Student: How does an antibody grip a small protein whose surface mixes acidic side chains with greasy ones? Burying a carboxylate costs energy unless something replaces its water, while a hydrocarbon needs a close fit. Our target is an acyl carrier protein from Comamonadaceae.

Target sequence: MSHPQLPTIQRIISESLLIPADRIALENPIAGLHNIDSLSFEMIIVAMEAESGKSIEPENLMPLKTVGDLADLLNKLKQTS

Starting antibody Fv: VH: QVQLQESGPGLVAPSQSLSITCTVSGFSLTSYGVNWVRQPPGKGLEWLGMIDLFDNIVYNSALKSRLSISKDNSKSQVFLKMNSLHTDDTARYYCARLFRRALDYWGQGTTVTVSS VL: DIVLTQSPASLSASVGETVTITCRASGNIGNNLAWYQQKQGKSPQLLVYYTNRLADGVPSRFSGSGSGTQYSLKINSLQPDDFGSYYCQHFSKIFTFGGGTKLEIK

Here is the predicted structure of the unmutated complex.
Amino acid sequence: MSHPQLPTIQRIISESLLIPADRIALENPIAGLHNIDSLSFEMIIVAMEAESGKSIEPENLMPLKTVGDLADLLNKLKQTS
Amino acid sequence: QVQLQESGPGLVAPSQSLSITCTVSGFSLTSYGVNWVRQPPGKGLEWLGMIDLFDNIVYNSALKSRLSISKDNSKSQVFLKMNSLHTDDTARYYCARLFRRALDYWGQGTTVTVSS
Amino acid sequence: DIVLTQSPASLSASVGETVTITCRASGNIGNNLAWYQQKQGKSPQLLVYYTNRLADGVPSRFSGSGSGTQYSLKINSLQPDDFGSYYCQHFSKIFTFGGGTKLEIK
Repeated sequence: MSHPQLPTIQRIISESLLIPADRIALENPIAGLHNIDSLSFEMIIVAMEAESGKSIEPENLMPLKTVGDLADLLNKLKQTS
Repeated sequence: QVQLQESGPGLVAPSQSLSITCTVSGFSLTSYGVNWVRQPPGKGLEWLGMIDLFDNIVYNSALKSRLSISKDNSKSQVFLKMNSLHTDDTARYYCARLFRRALDYWGQGTTVTVSS
Repeated sequence: DIVLTQSPASLSASVGETVTITCRASGNIGNNLAWYQQKQGKSPQLLVYYTNRLADGVPSRFSGSGSGTQYSLKINSLQPDDFGSYYCQHFSKIFTFGGGTKLEIK
């Protein structure tokens, strides 16, 4: 099933980790992404905040496991007013 | 509520090894990284290294050959080991949680004295 | 590596005064600077992250500012509880701390 935020999450992750966007799939574990560490993960979160215009609080960083979880979070942030 | 607590040996002889345990509560080590920082008496803060939520480890390059950081997510514990101690390794040792490129919660620290 | 230089190394002020502590970075660090307070005998506590965002529970009389290589922590209406040491910090690949500023309340 396609995800409405997949192209956006692919771009954000591609730019933060310097990997090709078309190699990023919703089922990919975040921990398995090339170049992932605390700094690059923070870059992804900051990019998601910029994209949505909303803050992501530490308590709201639920155990995120997959790229799909990031896409779901971004979609939720864009849907809330 | 978020807490970190260091437990270490107190007094250690030179050339021996130091082991300190950081026990955390109120958050998961799979969600946050933890950093080690020390402070010699009357001096400033010196970062030692970190282990992040993805198990990546980064060390202070000046100390890397003597340091080992590990963790046990299920026990909520982070471990610091330092080999070949010198008297100038005497310091208060802290563990602290990584948050937004800063350290938002710190343990009380444990004092380690290296003396012959 | 980025080097952080704090000034002044020490300063004294009276309760009710406003003080400013500075931190200079050896290269552009954007908004990536934090401030800590350490009271004598206690662990450091986060005051400010991302240059100007207050950590939870920090009174609004504290404020951070700066950009590029010049950063400041301002403390309005000093309270007796504000004495201690203050450190700036940067994190990119590694953590770097400033040398500290000791604030003594007259």

Tutor: All structures and outcomes here are computed, so a better design means a better predicted interface, with no affinity measured. HC and LC denote the antibody's heavy and light chains, numbered sequentially along each. The starting design has no reliably predicted pose.

Student: Then we have no contacts to go on. What does HC L98Y + LC Y50T + LC S92P do?

Tutor: It ranks about level with the start. The binding mode remains unresolved, so we learn little about these positions, and the start remains the running best.

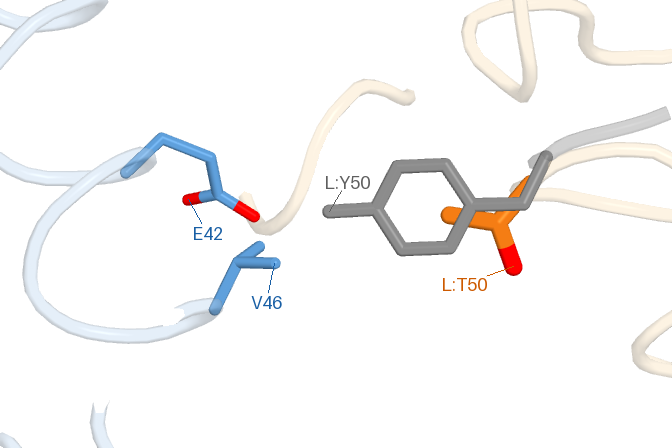
LC Y50T is shown with target Glu42 and Val46, with the old side chain gray, the new one orange and target residues blue. The close-ups each come from a single predicted structure, whose polar contacts are dashed; the text counts only contacts that most of the models share.

Student: What about HC R101L in CDR-H3, again with no known contacts?

Tutor: The modelled interface improves, and this becomes the running best. A defined pose appears, with HC Leu101 resting against target Glu42 and hydrogen-bonding to it through the backbone. Leucine may help the loop settle, though without an earlier pose that is a guess.

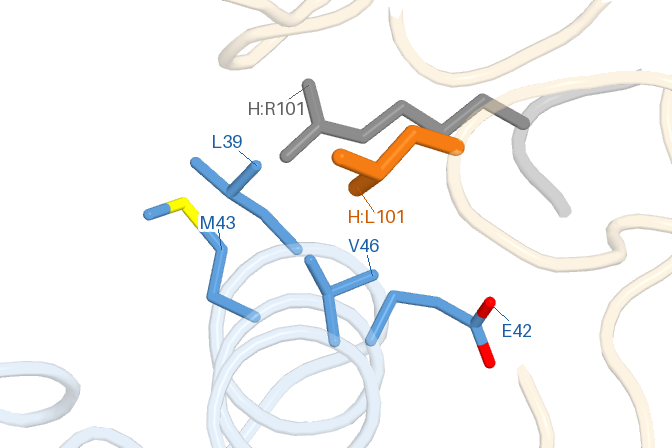
HC R101L is shown with target Leu39, Glu42, Met43 and Val46.

Student: LC Phe91 lies against target Ser38 and Leu39. How does LC F91D fare?

Tutor: It is predicted to destabilize the complex severely, and no dependable pose survives. Aspartate probably fails to cover the leucine, and it brings negative charge to an already acidic surface.

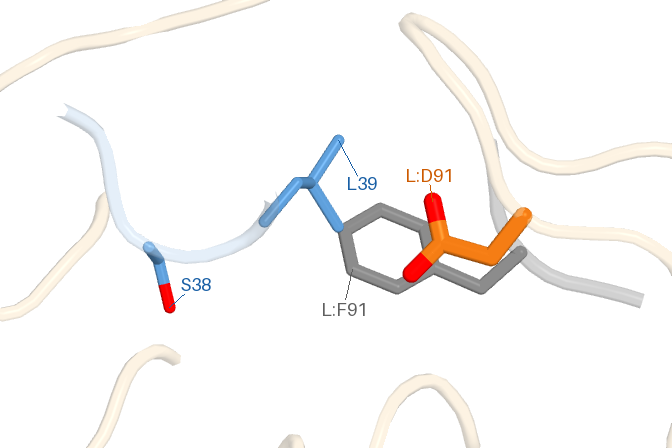
LC F91D is shown with target Ser38 and Leu39.

Student: HC Ser31 only grazes target Met62. And with HC S31A?

Tutor: The ranking holds steady. Alanine grazes the methionine too, so the hydroxyl seems to add little. Serine stays.

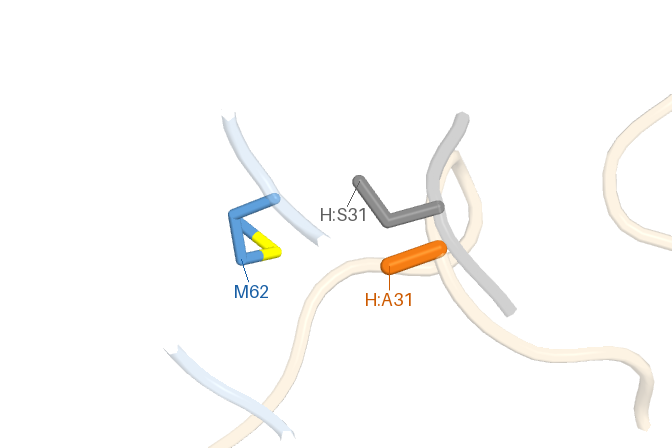
HC S31A is shown with target Met62.

Student: HC Met50 leans on target Ser38. What happens with HC M50K?

Tutor: Predicted affinity is essentially unchanged. Lysine hydrogen-bonds to that serine, perhaps only repaying the cost of taking its charge out of water. Methionine is kept.

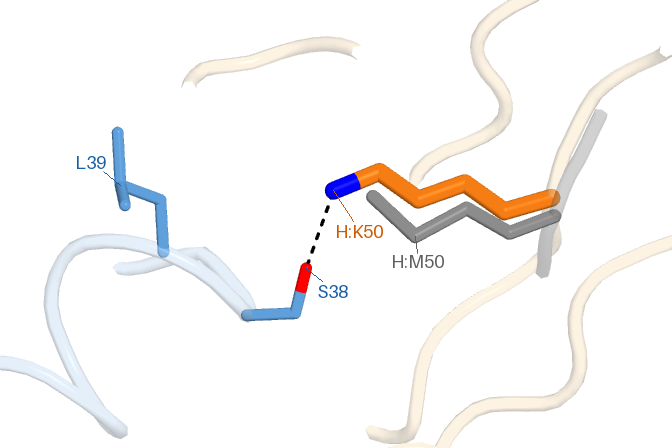
HC M50K is shown with target Ser38 and Leu39.

Student: Back to LC Phe91, against target Ser38 and Leu39: what about LC F91Y?

Tutor: This mutant ties with the running best and is not adopted. Tyrosine still covers target Leu39 and adds a hydrogen bond to its backbone. Taken with the aspartate result, that suggests the ring matters and the hydroxyl is optional.

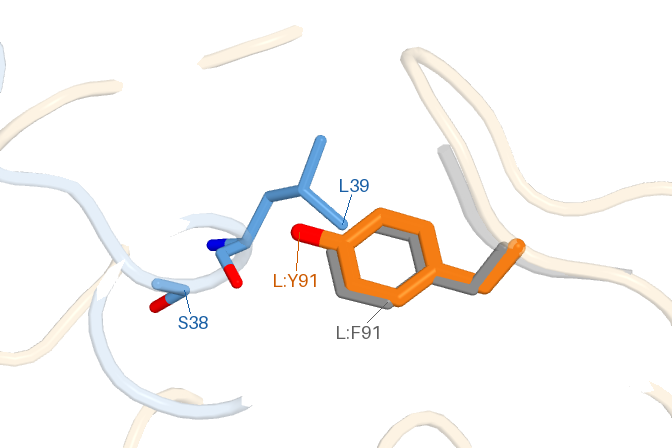
LC F91Y is shown with target Ser38 and Leu39.

Student: Consider HC D52G + HC F54H + LC F91W. HC Asp52 hydrogen-bonds to the side chain and backbone of target Ser38, which LC Phe91 also touches. HC Phe54 sits against target Ala31, Ile36, Asp37 and Phe41.

Tutor: The combination ranks lower, and its pose becomes uncertain. Glycine cannot make those side-chain bonds, histidine is more polar and tryptophan is bulkier. Any of them could be responsible.

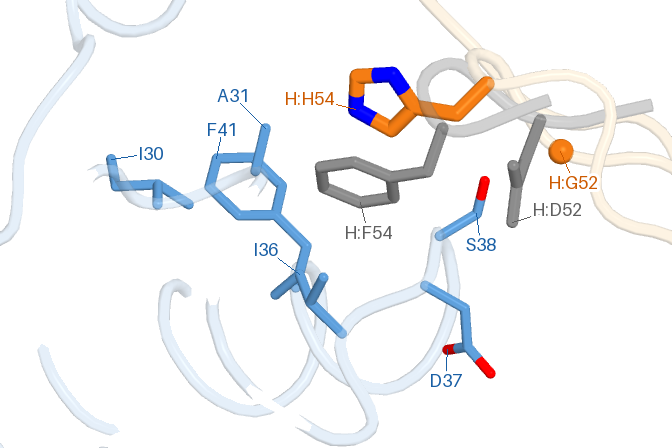
HC F54H and HC D52G are shown with target Ile30, Ala31, Ile36, Asp37, Ser38 and Phe41.

Student: How about HC L101R + LC Y50F + LC K93R? The old residues touch target Glu42, Val46 and, faintly, Leu39, respectively.

Tutor: There is no appreciable change, so the running best stands. HC Arg101 lies against target Glu42 without the backbone bond, LC Phe50 just brushes that glutamate, and LC Arg93 has no lasting contact. New hydrogen bonds from HC Thr30 to target Lys65 and HC Ser31 to the target Met62 backbone may compensate. Arginine at HC 101 is evidently tolerated in this company.

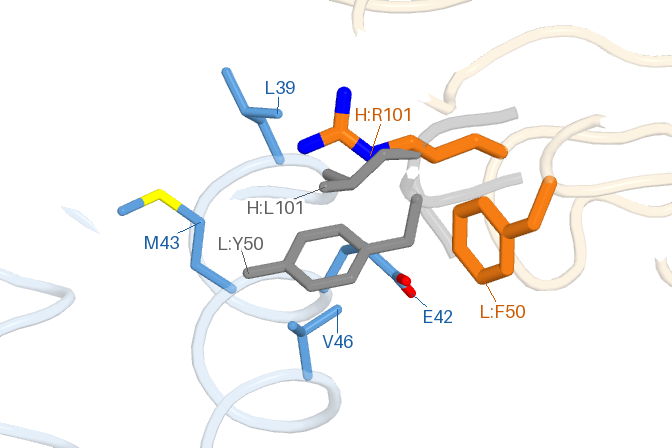
HC L101R and LC Y50F are shown with target Leu39, Glu42, Met43 and Val46.

Student: HC Tyr32 has only a glancing contact with target Pro58. What does HC Y32F do?

Tutor: Predicted affinity increases sharply, giving a new running best. Phenylalanine nestles against target Pro58, Leu61 and Met62, and HC Ser31, Arg97 and Phe99 gain contacts on the same patch. All three target side chains are nonpolar, so removing the hydroxyl probably lets the ring settle in without burying an unpaired polar group.

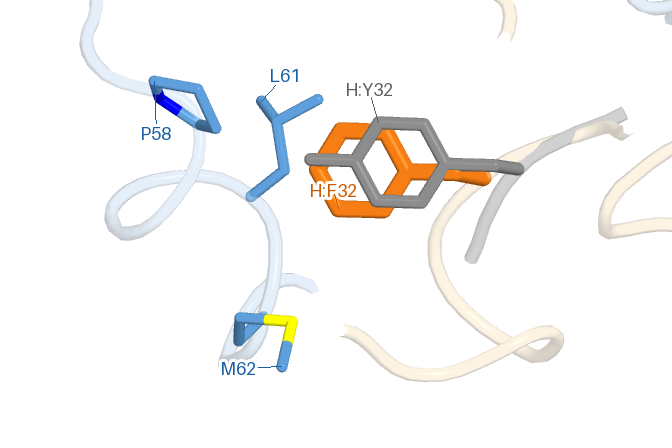
HC Y32F is shown with target Pro58, Leu61 and Met62.

Student: HC Phe54 now touches target Ile30, Ala31, Ile36, Asp37 and Phe41. What about HC F54I?

Tutor: The modelled interface deteriorates badly, leaving no trustworthy pose. Isoleucine is hydrophobic too, but shorter and branched, so this spot probably needs the reach and flat face of the ring.

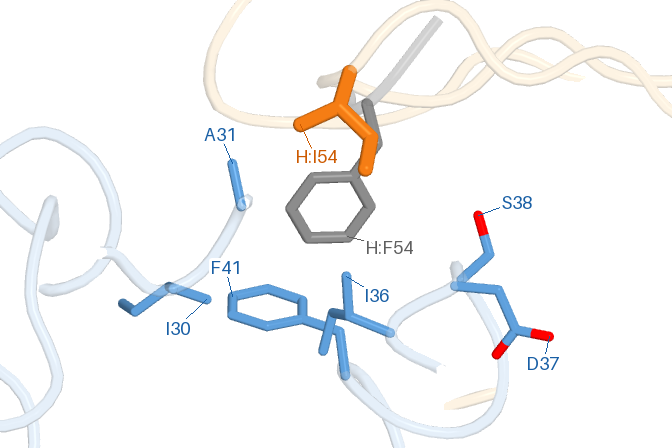
HC F54I, laid onto the earlier design's pose, is shown with target Ile30, Ala31, Ile36, Asp37, Ser38 and Phe41.

Student: HC Leu101 keeps its backbone bond to target Glu42 and also meets Met43 and Val46. And HC L101S?

Tutor: It ranks about the same, so leucine stays. Serine retains the backbone bond and adds another to target Glu42, as does LC Tyr50. HC Arg100 switches its salt bridge from target Glu49 to Glu57. Polar contacts seem to offset the lost packing.

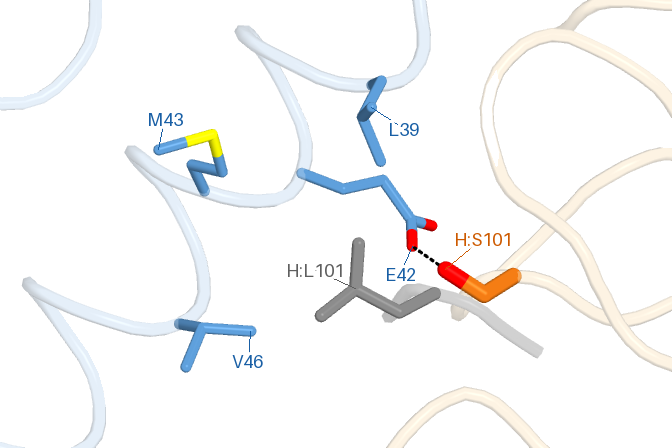
HC L101S is shown with target Leu39, Glu42, Met43 and Val46.

Student: What does HC F54T do, where phenylalanine spans that patch from target Ile30 to Phe41?

Tutor: Predicted affinity decreases. Threonine makes no lasting contact, and neighboring HC Leu53 loses target Phe41. Like isoleucine, it is probably too short to stand in for the ring.

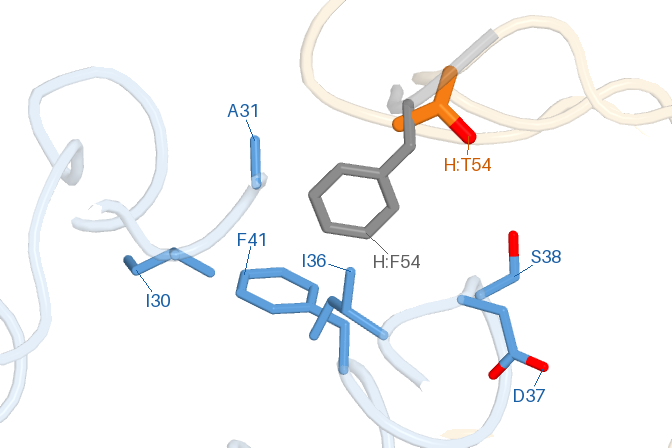
HC F54T is shown with target Ile30, Ala31, Ile36, Asp37, Ser38 and Phe41.

Student: LC Tyr49, in the framework, hydrogen-bonds to target Glu49. How does LC Y49N compare?

Tutor: The complex is predicted to be about as stable as before. Asparagine loses the contact, so the bond seems dispensable, perhaps because water serves the glutamate equally well. The mutation is not carried forward.

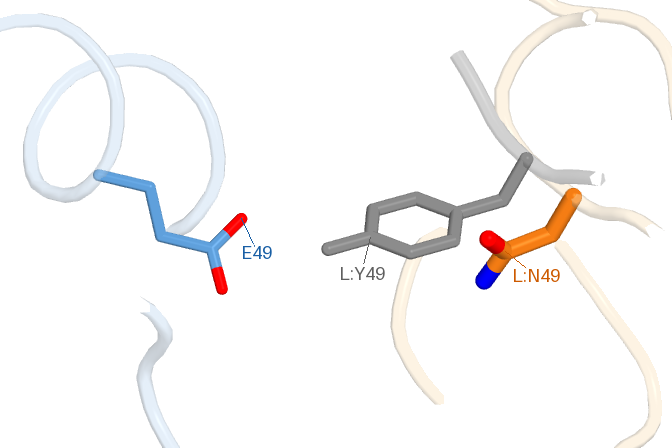
LC Y49N is shown with target Glu49.

Student: Take HC V58S + LC S92D + LC K93D. HC Val58 has no steady partner, and both LC residues skim target Leu39.

Tutor: This mutant ranks higher and becomes the running best. HC Ser58 still has no partner, LC Asp92 skims the leucine, and LC Asp93 sits near target Asp37, where like charges should repel. These contacts do not explain the gain, and no single mutation can claim it.

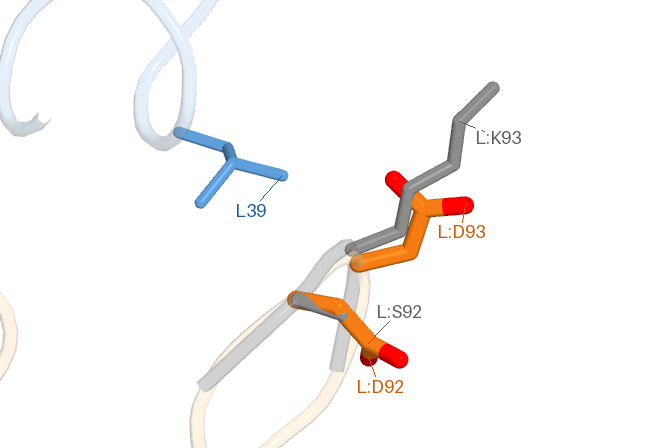
LC K93D and LC S92D are shown with target Leu39.

Student: What of HC S31A + HC L53Q + HC L101S? The old residues rest on target Met62, on Phe41, and on Glu42, Met43 and Val46, respectively.

Tutor: Together they are predicted to stabilize the complex, and all three are carried forward. HC Ala31 keeps its methionine contact, HC Gln53 lightly touches target Ser38 and Phe41, and HC Ser101 bonds to target Glu42 through backbone and side chain. Hydrogen bonds also appear from HC Asp52, Asn56 and Arg100 to target Ser38, Ile36 and Ser55, respectively, which may account for the gain. HC S31A and HC L101S were each neutral in earlier backgrounds, but HC L53Q never appears alone, so the credit stays shared.

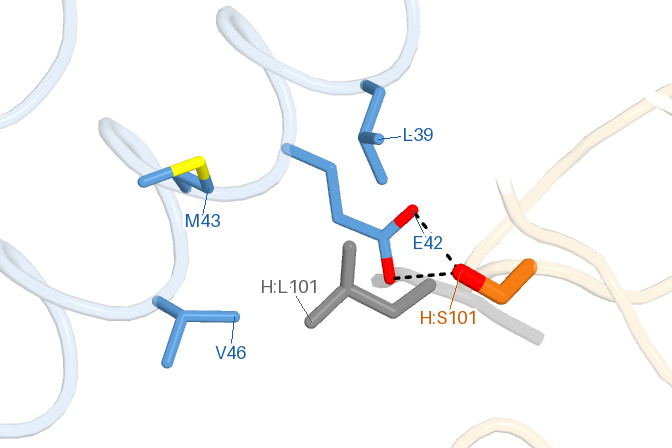
HC L101S is shown with target Leu39, Glu42, Met43 and Val46.

Student: And HC N56V + HC R97S + HC F99K? HC Asn56 bonds to the target Ile36 backbone, HC Arg97 grazes target Pro58, and HC Phe99 covers target Pro58 and Leu61.

Tutor: The modelled interface deteriorates. Valine touches target Asp37 but lacks the bond, serine has no steady contact, and lysine keeps only the proline. HC Ser28, Ala31 and Phe32 also lose contacts with target Met62 or Pro58. Loosening that nonpolar patch plausibly outweighs a new salt bridge from HC Arg100 to target Glu42, though the three mutations cannot be separated.

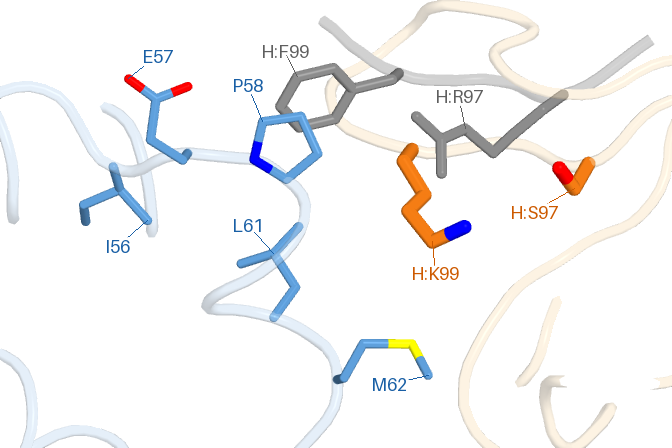
HC F99K and HC R97S are shown with target Ile56, Glu57, Pro58, Leu61 and Met62.

Student: HC Ile57 makes no steady contact with the target. What about HC I57E?

Tutor: The ranking hardly moves. Glutamate finds no partner either, and is probably too distant for its charge to matter. Isoleucine stays.

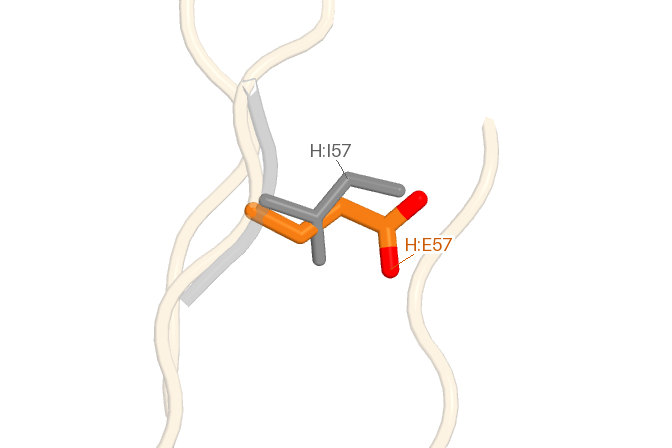
HC I57E is shown, with no target residue close enough to be drawn.

Student: LC Asp93 skims target Leu39. How does LC D93G fare?

Tutor: Predicted affinity stays about level, so the running best stands. Glycine skims the leucine too, while HC Arg100 loses its bond to target Ser55. The aspartate itself seems unnecessary for keeping the earlier gain.

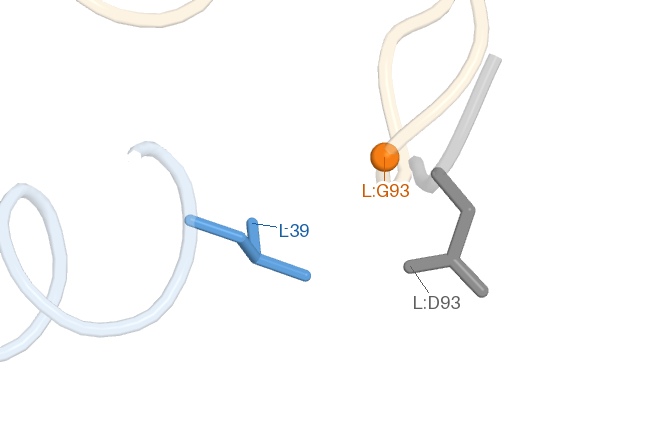
LC D93G is shown with target Leu39.

Student: Which design is best overall?

Tutor: The one with HC S31A + HC Y32F + HC L53Q + HC V58S + HC R101S + LC S92D + LC K93D. It ranks far above the start, and its interface is predicted with confidence.

Final sequences: VH: QVQLQESGPGLVAPSQSLSITCTVSGFSLTAFGVNWVRQPPGKGLEWLGMIDQFDNISYNSALKSRLSISKDNSKSQVFLKMNSLHTDDTARYYCARLFRSALDYWGQGTTVTVSS VL: DIVLTQSPASLSASVGETVTITCRASGNIGNNLAWYQQKQGKSPQLLVYYTNRLADGVPSRFSGSGSGTQYSLKINSLQPDDFGSYYCQHFDDIFTFGGGTKLEIK

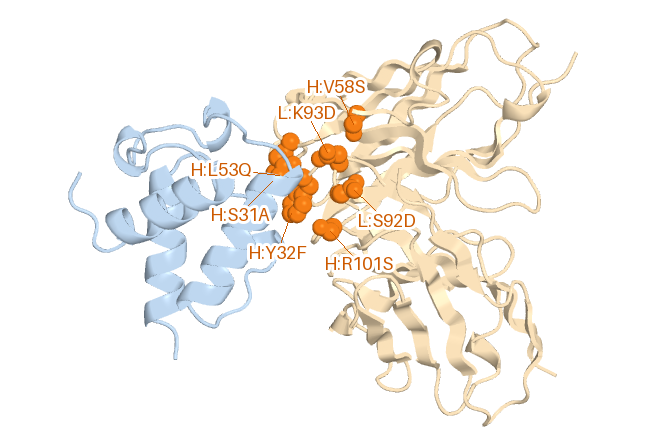
The whole final complex is shown with the target pale blue, the binder pale orange and side chains that differ from the start as orange spheres.

Student: So what does this target want from a binder?

Tutor: The predictions favor aromatic rings on three nonpolar spots. HC Phe32, alongside HC Phe99, covers the patch of target Pro58, Leu61 and Met62. HC Phe54 covers target Ile30, Ala31, Ile36 and Phe41. Phenylalanine or tyrosine at LC 91 covers target Leu39.

Around them, the modelled interface uses polar partners, whose individual worth is less certain. HC Asp52 and Asn56 bond to the backbone of target Ser38 and Ile36, HC Arg100 pairs with target Glu57, and HC Ser101 and LC Tyr50 bond to target Glu42. Leucine also serves at HC 101.

The predictions disfavor tyrosine at HC 32, short branched side chains at HC 54 and aspartate at LC 91. They also give little reward for simply adding a hydrogen bond, so close aromatic packing comes first.